The target is a HEAT repeat domain-containing protein from Bacteroidota.

Target sequence: MIHEIRKQLIDLARSKTTWSYSQLNNQLQLNLNFDDPSHRKLIGEWLGDISLHEYEKERPLLSALIIHKGKDKEQGDGFYKLCQDIYNKNWEDLKANKKFEIEKITECFAFWKDNDNYKKFKEDF

Starting nanobody, numbered sequentially along the chain: QLQLVESGGGLVQAGGSMRLSCAASRNIYKFVVGWHRQAPGKQRELVAKILRRRAYYADSVKGRFTISRDNTKNTVYLQMNSLKVEDTAVYYCAARKIMEDDYYWGQGTQVTVSS

Backbone model:
């Protein structure tokens, strides 16, 4: 499951696309119910684990490509809490900073559109 | 659910070295682990923290202290060199799982640096 999610995030980066949590859920047939707190935690952990792996390898945080769309304001907070630990900054400040979000997304696009990076790292998980 | 036990503190002369250990009761791979210290009459302050292989240091200890971790032993170390009397404090290990809010604290270990 998590390997399939990482593969999809790389494809999103190469196509300069972001998805919502619902789009990820539907497209990969994850069968998650986001009214269930345990399912929200599960997807957050999968995405967080992917980004933590990329961080260890000095690559961009792929989970930046899954963005919150809709009424659940707490969906996606895990990304900023991970960034708080990586960048030693307050996560609520990072969430409020639209420039920060755009930067992390743009870093993914730039890294993965490079064909040498793609060939070298697409299976490095 | 996570227990932290510090060891390695004691008395040391200024200019000396000391290594603190923080043993965790379980795997700490997904945790930010750090050392904080509290001198008498002062607030607790962050000394150093580590996430995987990336470390951050307070300015007052940069270049003298090194934080490291051994994931096979679930242990984080603080190597303290060129110790100063001002480093005298109770040193606490603290950990927080990445993306969560709650901190786990050890009971602390006394470090006393004599002139």
């Amino acid at each position: 499951m998590i390997h399939e999610i990482r593969k999809q995030l790389i494809d999103l980066a190469r196509s300069k696309t972001t998805w919502s949590y619902s789009q990820l859920n539907n497209q990969l047939q994850l069968n998650l119910n986001f009214d269930d707190p345990s399912h929200r935690k599960l997807i957050g952990e999968w995405l967080g684990d992917i980004s933590l792996h990329e961080y260890e390898k000095e690559r961009p945080l792929l989970s930046a490509l899954i963005i919150h769309k809709g009424k659940d304001k707490e969906q996606g907070d895990g990304f900023y809490k991970l960034c708080q630990d990586i960048y030693n900054k307050n996560w609520e400040d990072l969430k409020a900073n639209k420039k920060f979000e755009i930067e992390k997304i743009t870093e993914c696009f730039a890294f993965w559109k490079d064909n040498d990076n793609y060939k070298k790292f697409k299976e490095d998980f | 659910q996570l227990q932290l036990v510090e060891s390695g503190g004691g008395l040391v002369q200024a200019g000396g070295s000391m290594r603190l250990s923080c043993a965790a009761s379980r795997n700490i791979y997904k945790f930010v682990v750090g050392w904080h210290r509290q001198a008498p009459g002062k607030q607790r302050e962050l000394v150093a923290k580590i996430l995987r292989r990336r470390a951050y240091y307070a300015d007052s200890v940069k270049g003298r202290f090194t934080i490291s971790r051994d994931n096979t032993k679930n242990t984080v170390y603080l190597q303290m060199n060129s110790l100063k009397v001002e480093d005298t404090a109770v040193y606490y290990c603290a950990a927080r799982k990445i993306m969560e809010d709650d901190y786990y604290w050890g009971q602390g270990t006394q470090v006393t640096v004599s002139s």

Every structure and outcome here is a computed prediction, not a laboratory measurement.

The first trial changes the binder's Tyr56 to Phe in CDR2, with Arg96 to Leu and Ile98 to Arg in CDR3. Computed binding drops sharply. The original residues touch the target's Asn88, Asp85 and Leu52, respectively. Losing the Asp85 salt bridge and putting a charge beside Leu52 may both cost something, but the variant has no reliable pose to inspect.

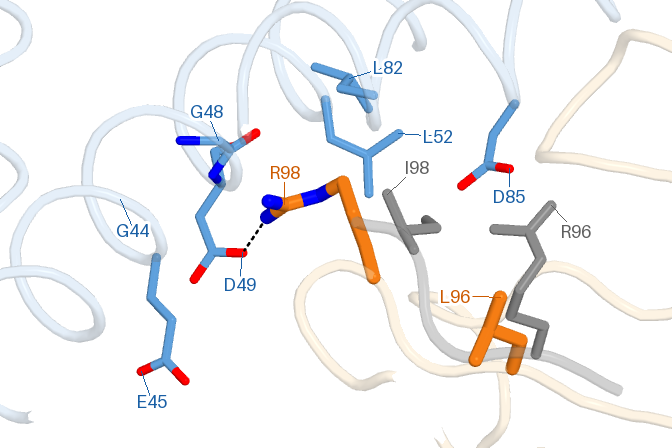
Ile98 to Arg and Arg96 to Leu near target Leu52 and Asp85, with old side chains gray, new ones orange and target residues blue. Only one of the repeated predictions is pictured each time, with dashes for its possible hydrogen bonds; the description keeps to bonds found in a majority of the models.

Next come Arg54 to Trp, Met99 to Val and Glu100 to Pro, which are expected to hurt badly. In the incumbent, still the starting design, Arg54 contacts target Tyr55, Met99 nestles against target Gly48, Gly78, Lys81 and Leu82, and Glu100 pairs with target Lys41. The variant cannot be placed with confidence.

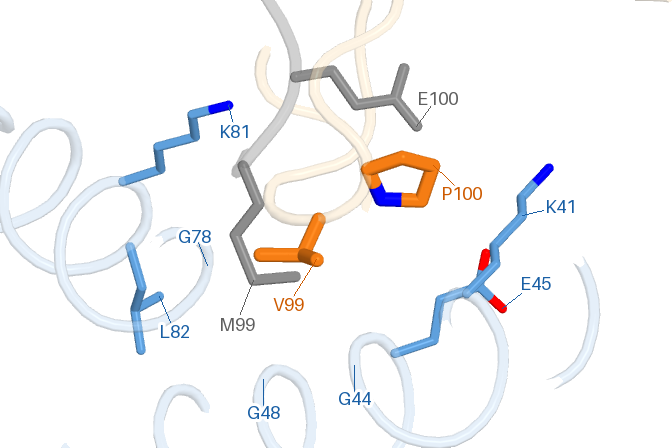
Met99 to Val and Glu100 to Pro near target Lys41, Gly48 and Leu82.

With Arg54 to Ser, Ile98 to Leu and Met99 to Ile, computed binding goes down. Leu98 shifts from target Leu52 to Leu82 and Asp85, while Ile99 keeps only Gly78 of methionine's partners. New CDR2 contacts apparently fail to compensate.

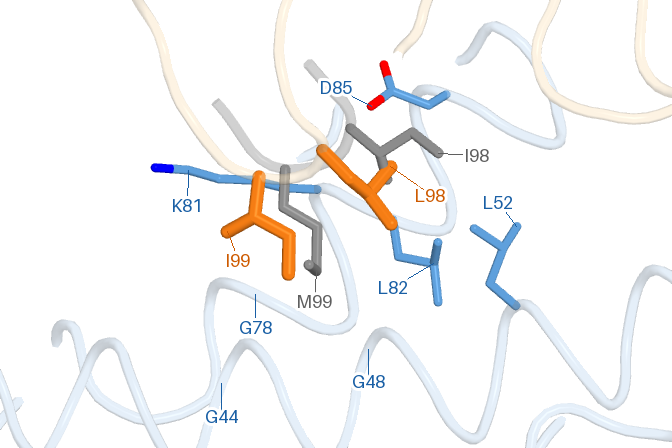
Met99 to Ile and Ile98 to Leu near target Leu52, Gly78 and Leu82.

A CDR2 trial of Lys49 to Arg, Arg54 to Lys and Tyr56 to Trp leaves computed binding about level. Arg49 forms a salt bridge with target Asp85 and packs against Asn88, and Lys54 pairs with target Glu58, but Trp56 loses contact. Gains and losses may cancel, and the incumbent stays.

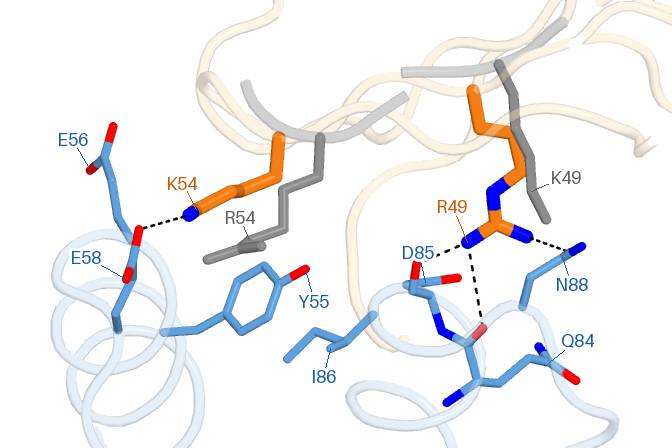
Lys49 to Arg and Arg54 to Lys near target Glu58, Asp85 and Asn88.

Combining Leu51 to Val, Arg53 to Thr and Arg96 to His raises computed binding. Thr53 hydrogen-bonds to target Glu56, which arginine only grazed. His96 replaces the salt bridge to target Asp85 with a hydrogen bond and packing, and Val51 touches the target only lightly. Smaller side chains may let the loops settle, as new backbone hydrogen bonds suggest. All three substitutions are carried forward, with no way to divide the credit.

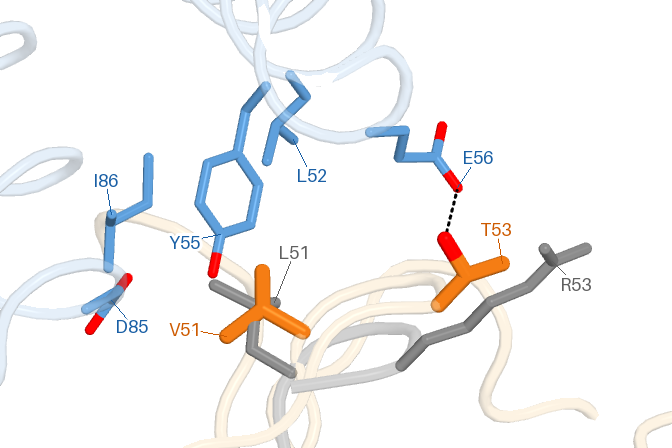
Leu51 to Val and Arg53 to Thr near target Leu52, Glu56 and Asp85.

Val32 to Tyr, alone in CDR1, sends computed binding far down. Valine rests against target Asp85, and with tyrosine no dependable pose emerges. The ring probably needs more room than this site offers.

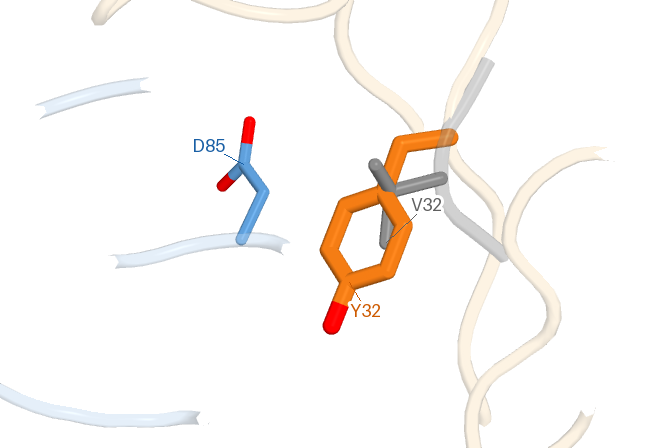
Val32 to Tyr beside target Asp85.

Lys49 to Arg, Arg52 to Lys and Thr53 to Asp are together expected to hurt. Arg49 gains a salt bridge to target Asp85, but Lys52 lacks arginine's bridges to target Asp49 and Glu56. Asp53 also puts a negative charge beside Glu56 in place of a hydrogen bond, a likely mismatch with this acidic patch.

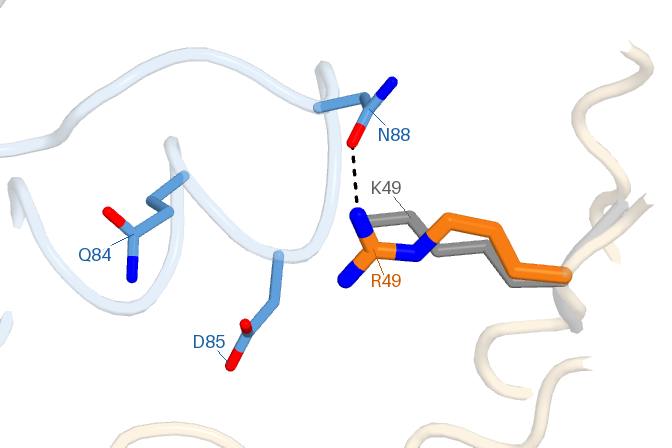
Lys49 to Arg near target Gln84, Asp85 and Asn88.

When Arg54 to Val is tried alone, computed binding goes up. Arginine's hydrogen bond to the target's Tyr55 backbone disappears, but valine packs against both Tyr55 and Glu56, and the binder's Thr53 adds a backbone hydrogen bond to Glu56. A compact side chain seems to seat CDR2 better on this helix. Val54 joins the incumbent.

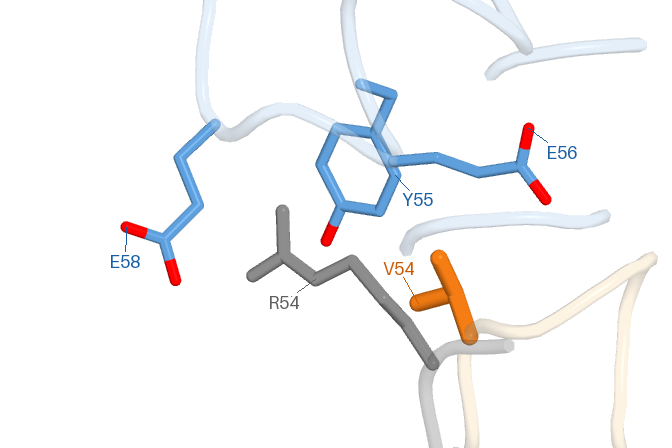
Arg54 to Val near target Tyr55, Glu56 and Glu58.

The next trial makes Val32 to Leu, Glu100 to Asp and Asp101 to Asn, and computed binding falls steeply. Leu32 still meets target Asp85, Asp100 still pairs with target Lys41, and Asn101 remains marginal. The binder's Val51 loses its packing on Asp85, perhaps through crowding, but the contacts do not explain so large a fall.

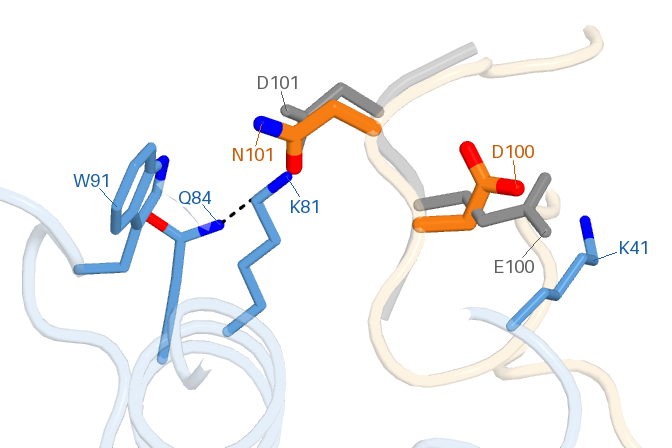
Asp101 to Asn and Glu100 to Asp near target Lys41, Lys81 and Gln84.

Tyr56 to Gly lowers computed binding. Tyrosine packs against and hydrogen-bonds to target Asn88, a loop residue. Glycine does neither, and the binder's Lys49 loses its own bond to Asn88. Contact with this loop seems useful; Trp56 may have been tolerated earlier because Arg49 supplied it.

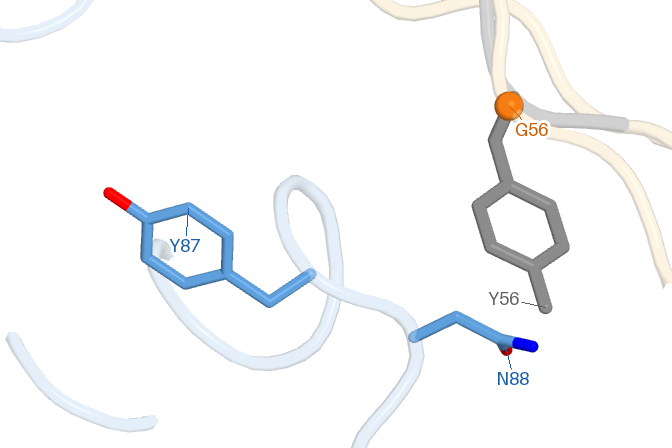
Tyr56 to Gly near target Tyr87 and Asn88.

Val51 to Tyr, Met99 to Trp and Glu100 to Met are expected to hurt greatly. Bulky rings replace side chains fitted against target Leu52 and the Gly48 and Gly78 patch, and the charge facing target Lys41 vanishes. Crowding is plausible, though the variant's placement is too uncertain to show it.

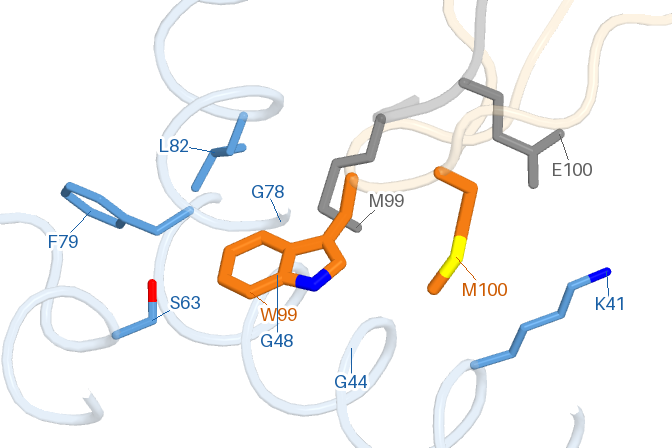
Met99 to Trp and Glu100 to Met near target Lys41, Gly48 and Gly78.

Met99 to Gly by itself brings a large drop in computed binding. The backbone hydrogen bond to target Asp85 survives, but packing against Gly48, Gly78, Lys81 and Leu82 is gone. Glycines leave hollows on helix surfaces, and methionine's long, flexible side chain probably fills one here.

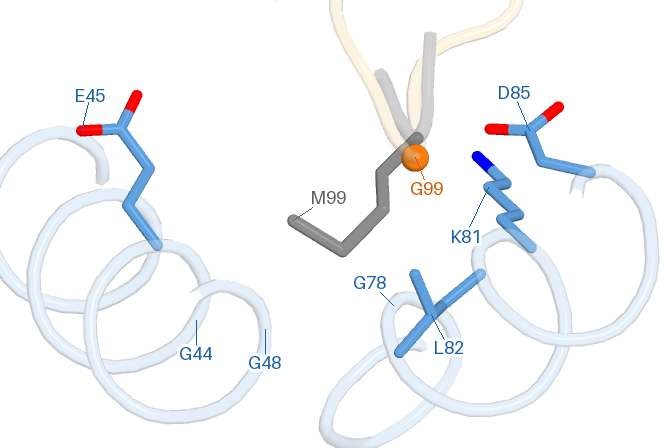
Met99 to Gly near target Gly48, Gly78, Lys81 and Leu82.

After Lys49 to His, Thr53 to Ala and Ile98 to Tyr, computed binding is much lower. His49 loses lysine's hydrogen bonds to target Gln84 and Asn88, and Ala53 loses threonine's to target Glu56. Tyr98 adds contacts with target Gly48 and Asp49, so a residue can gain contacts while the design declines.

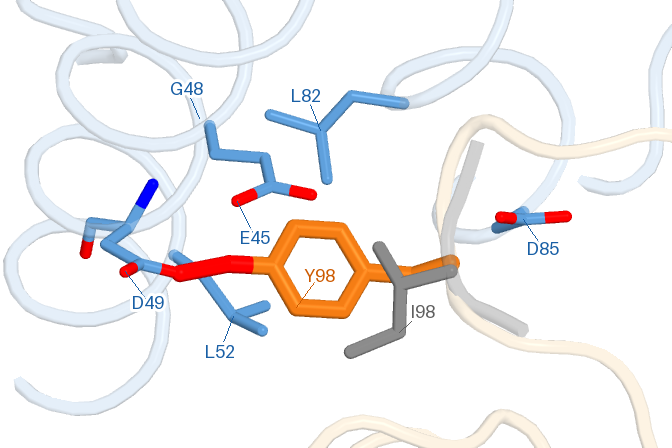
Ile98 to Tyr near target Gly48, Asp49 and Leu52.

On its own, Asp101 to Asn leaves computed binding essentially unchanged. Aspartate only brushes target Lys81 and Gln84, and asparagine's new hydrogen bond to Gln84 brings no clear benefit, so the incumbent stands. This suggests the earlier fall involving Asn101 owed more to Leu32, Asp100 or both.

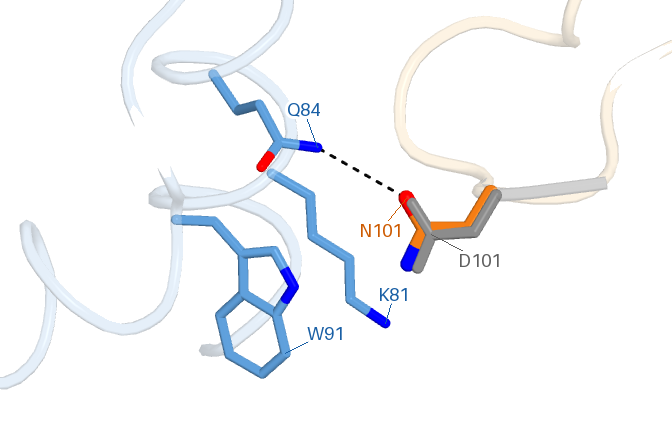
Asp101 to Asn near target Lys81, Gln84 and Trp91.

Thr53 to Ala, Met99 to Leu and Glu100 to Asp cut computed binding heavily. Ala53 again forfeits the bonds to target Glu56, while Asp100 keeps the bridge to target Lys41. Leu99 reaches target Gly44 but loses Gly48, Leu82 and the backbone bond to Asp85, hinting that shape matters here as well as hydrophobicity.

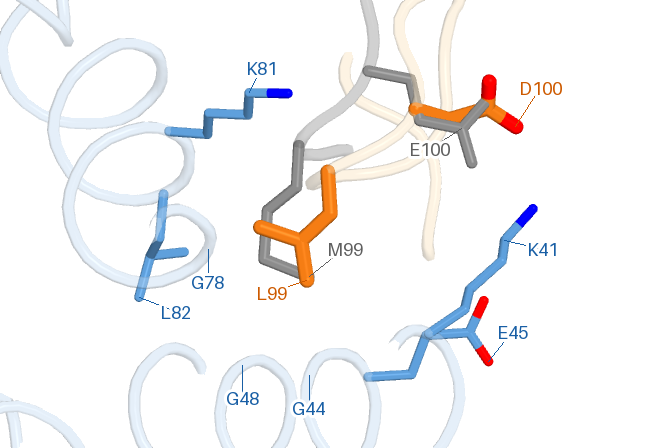
Met99 to Leu and Glu100 to Asp near target Lys41, Gly44 and Gly78.

For Val32 to His, Lys49 to Tyr and Ile98 to Val, the result is a severe loss of computed binding. No trustworthy pose remains. Rings at binder positions 32 and 49 may disrupt packing and hydrogen bonds around target Asp85, and valine may fall short of target Leu52.

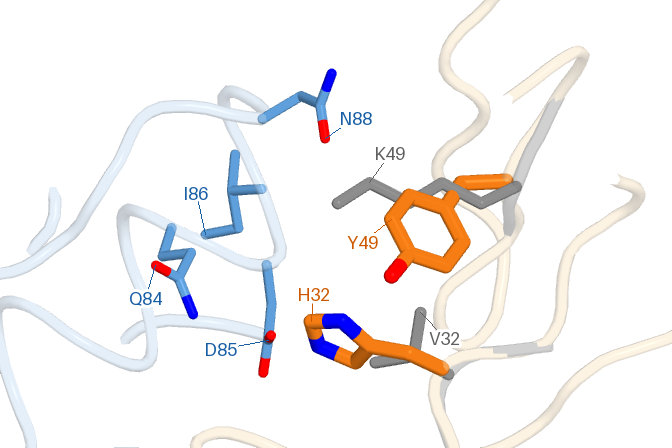
Lys49 to Tyr and Val32 to His, overlaid on the incumbent's pose, near target Asp85 and Asn88.

Ile28 to Thr, Lys30 to Gly and Asp101 to Leu are expected to help. Neither CDR1 position holds a stable contact before or after. Leu101, however, packs against target Lys81 and Trp91, where aspartate made little contact. A nonpolar side chain suits lysine's hydrocarbon stem and tryptophan's ring, making it the likeliest contributor, though it is not tested alone. All three are kept.

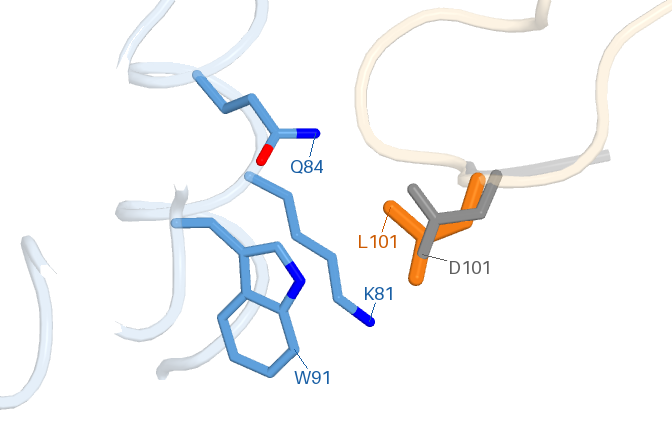
Asp101 to Leu near target Lys81, Gln84 and Trp91.

This incumbent is the best design overall, with a confidently modelled interface and computed binding far above the start. It carries Thr28, Gly30, Val51, Thr53, Val54, His96 and Leu101.

Final sequence: QLQLVESGGGLVQAGGSMRLSCAASRNTYGFVVGWHRQAPGKQRELVAKIVRTVAYYADSVKGRFTISRDNTKNTVYLQMNSLKVEDTAVYYCAAHKIMELDYYWGQGTQVTVSS

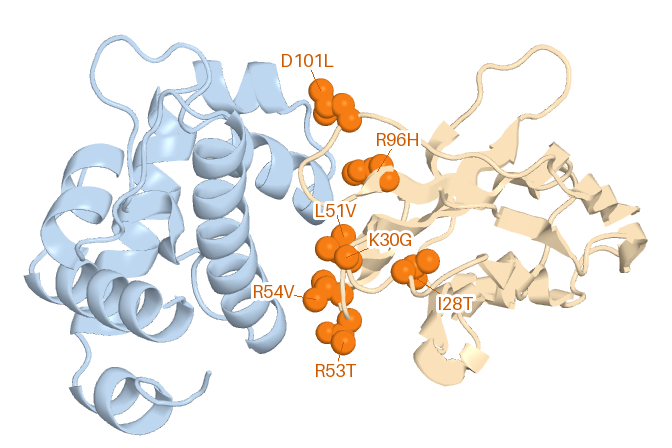
The final complex, with the target pale blue, the binder pale orange and substituted side chains as orange spheres.

Against this target, the predictions favor a binder with methionine at 99 for the glycine-lined patch, a small valine at 32, a compact valine at 54 and tyrosine at 56 against target Asn88. Single substitutions support each of these choices.

Grouped trials and modelled contacts, which are weaker evidence, favor Lys49 bonding to the target backbone at Gln84 and Asp85, Arg52 and Thr53 meeting the acidic patch around target Glu56, and Glu100 facing target Lys41. They also favor nonpolar Ile98 on target Leu52 and Leu101 on target Lys81 and Trp91. The predictions argue against enlarging binder residue 32, replacing Met99, stripping the side chain from 56, or placing a negative charge beside target Glu56.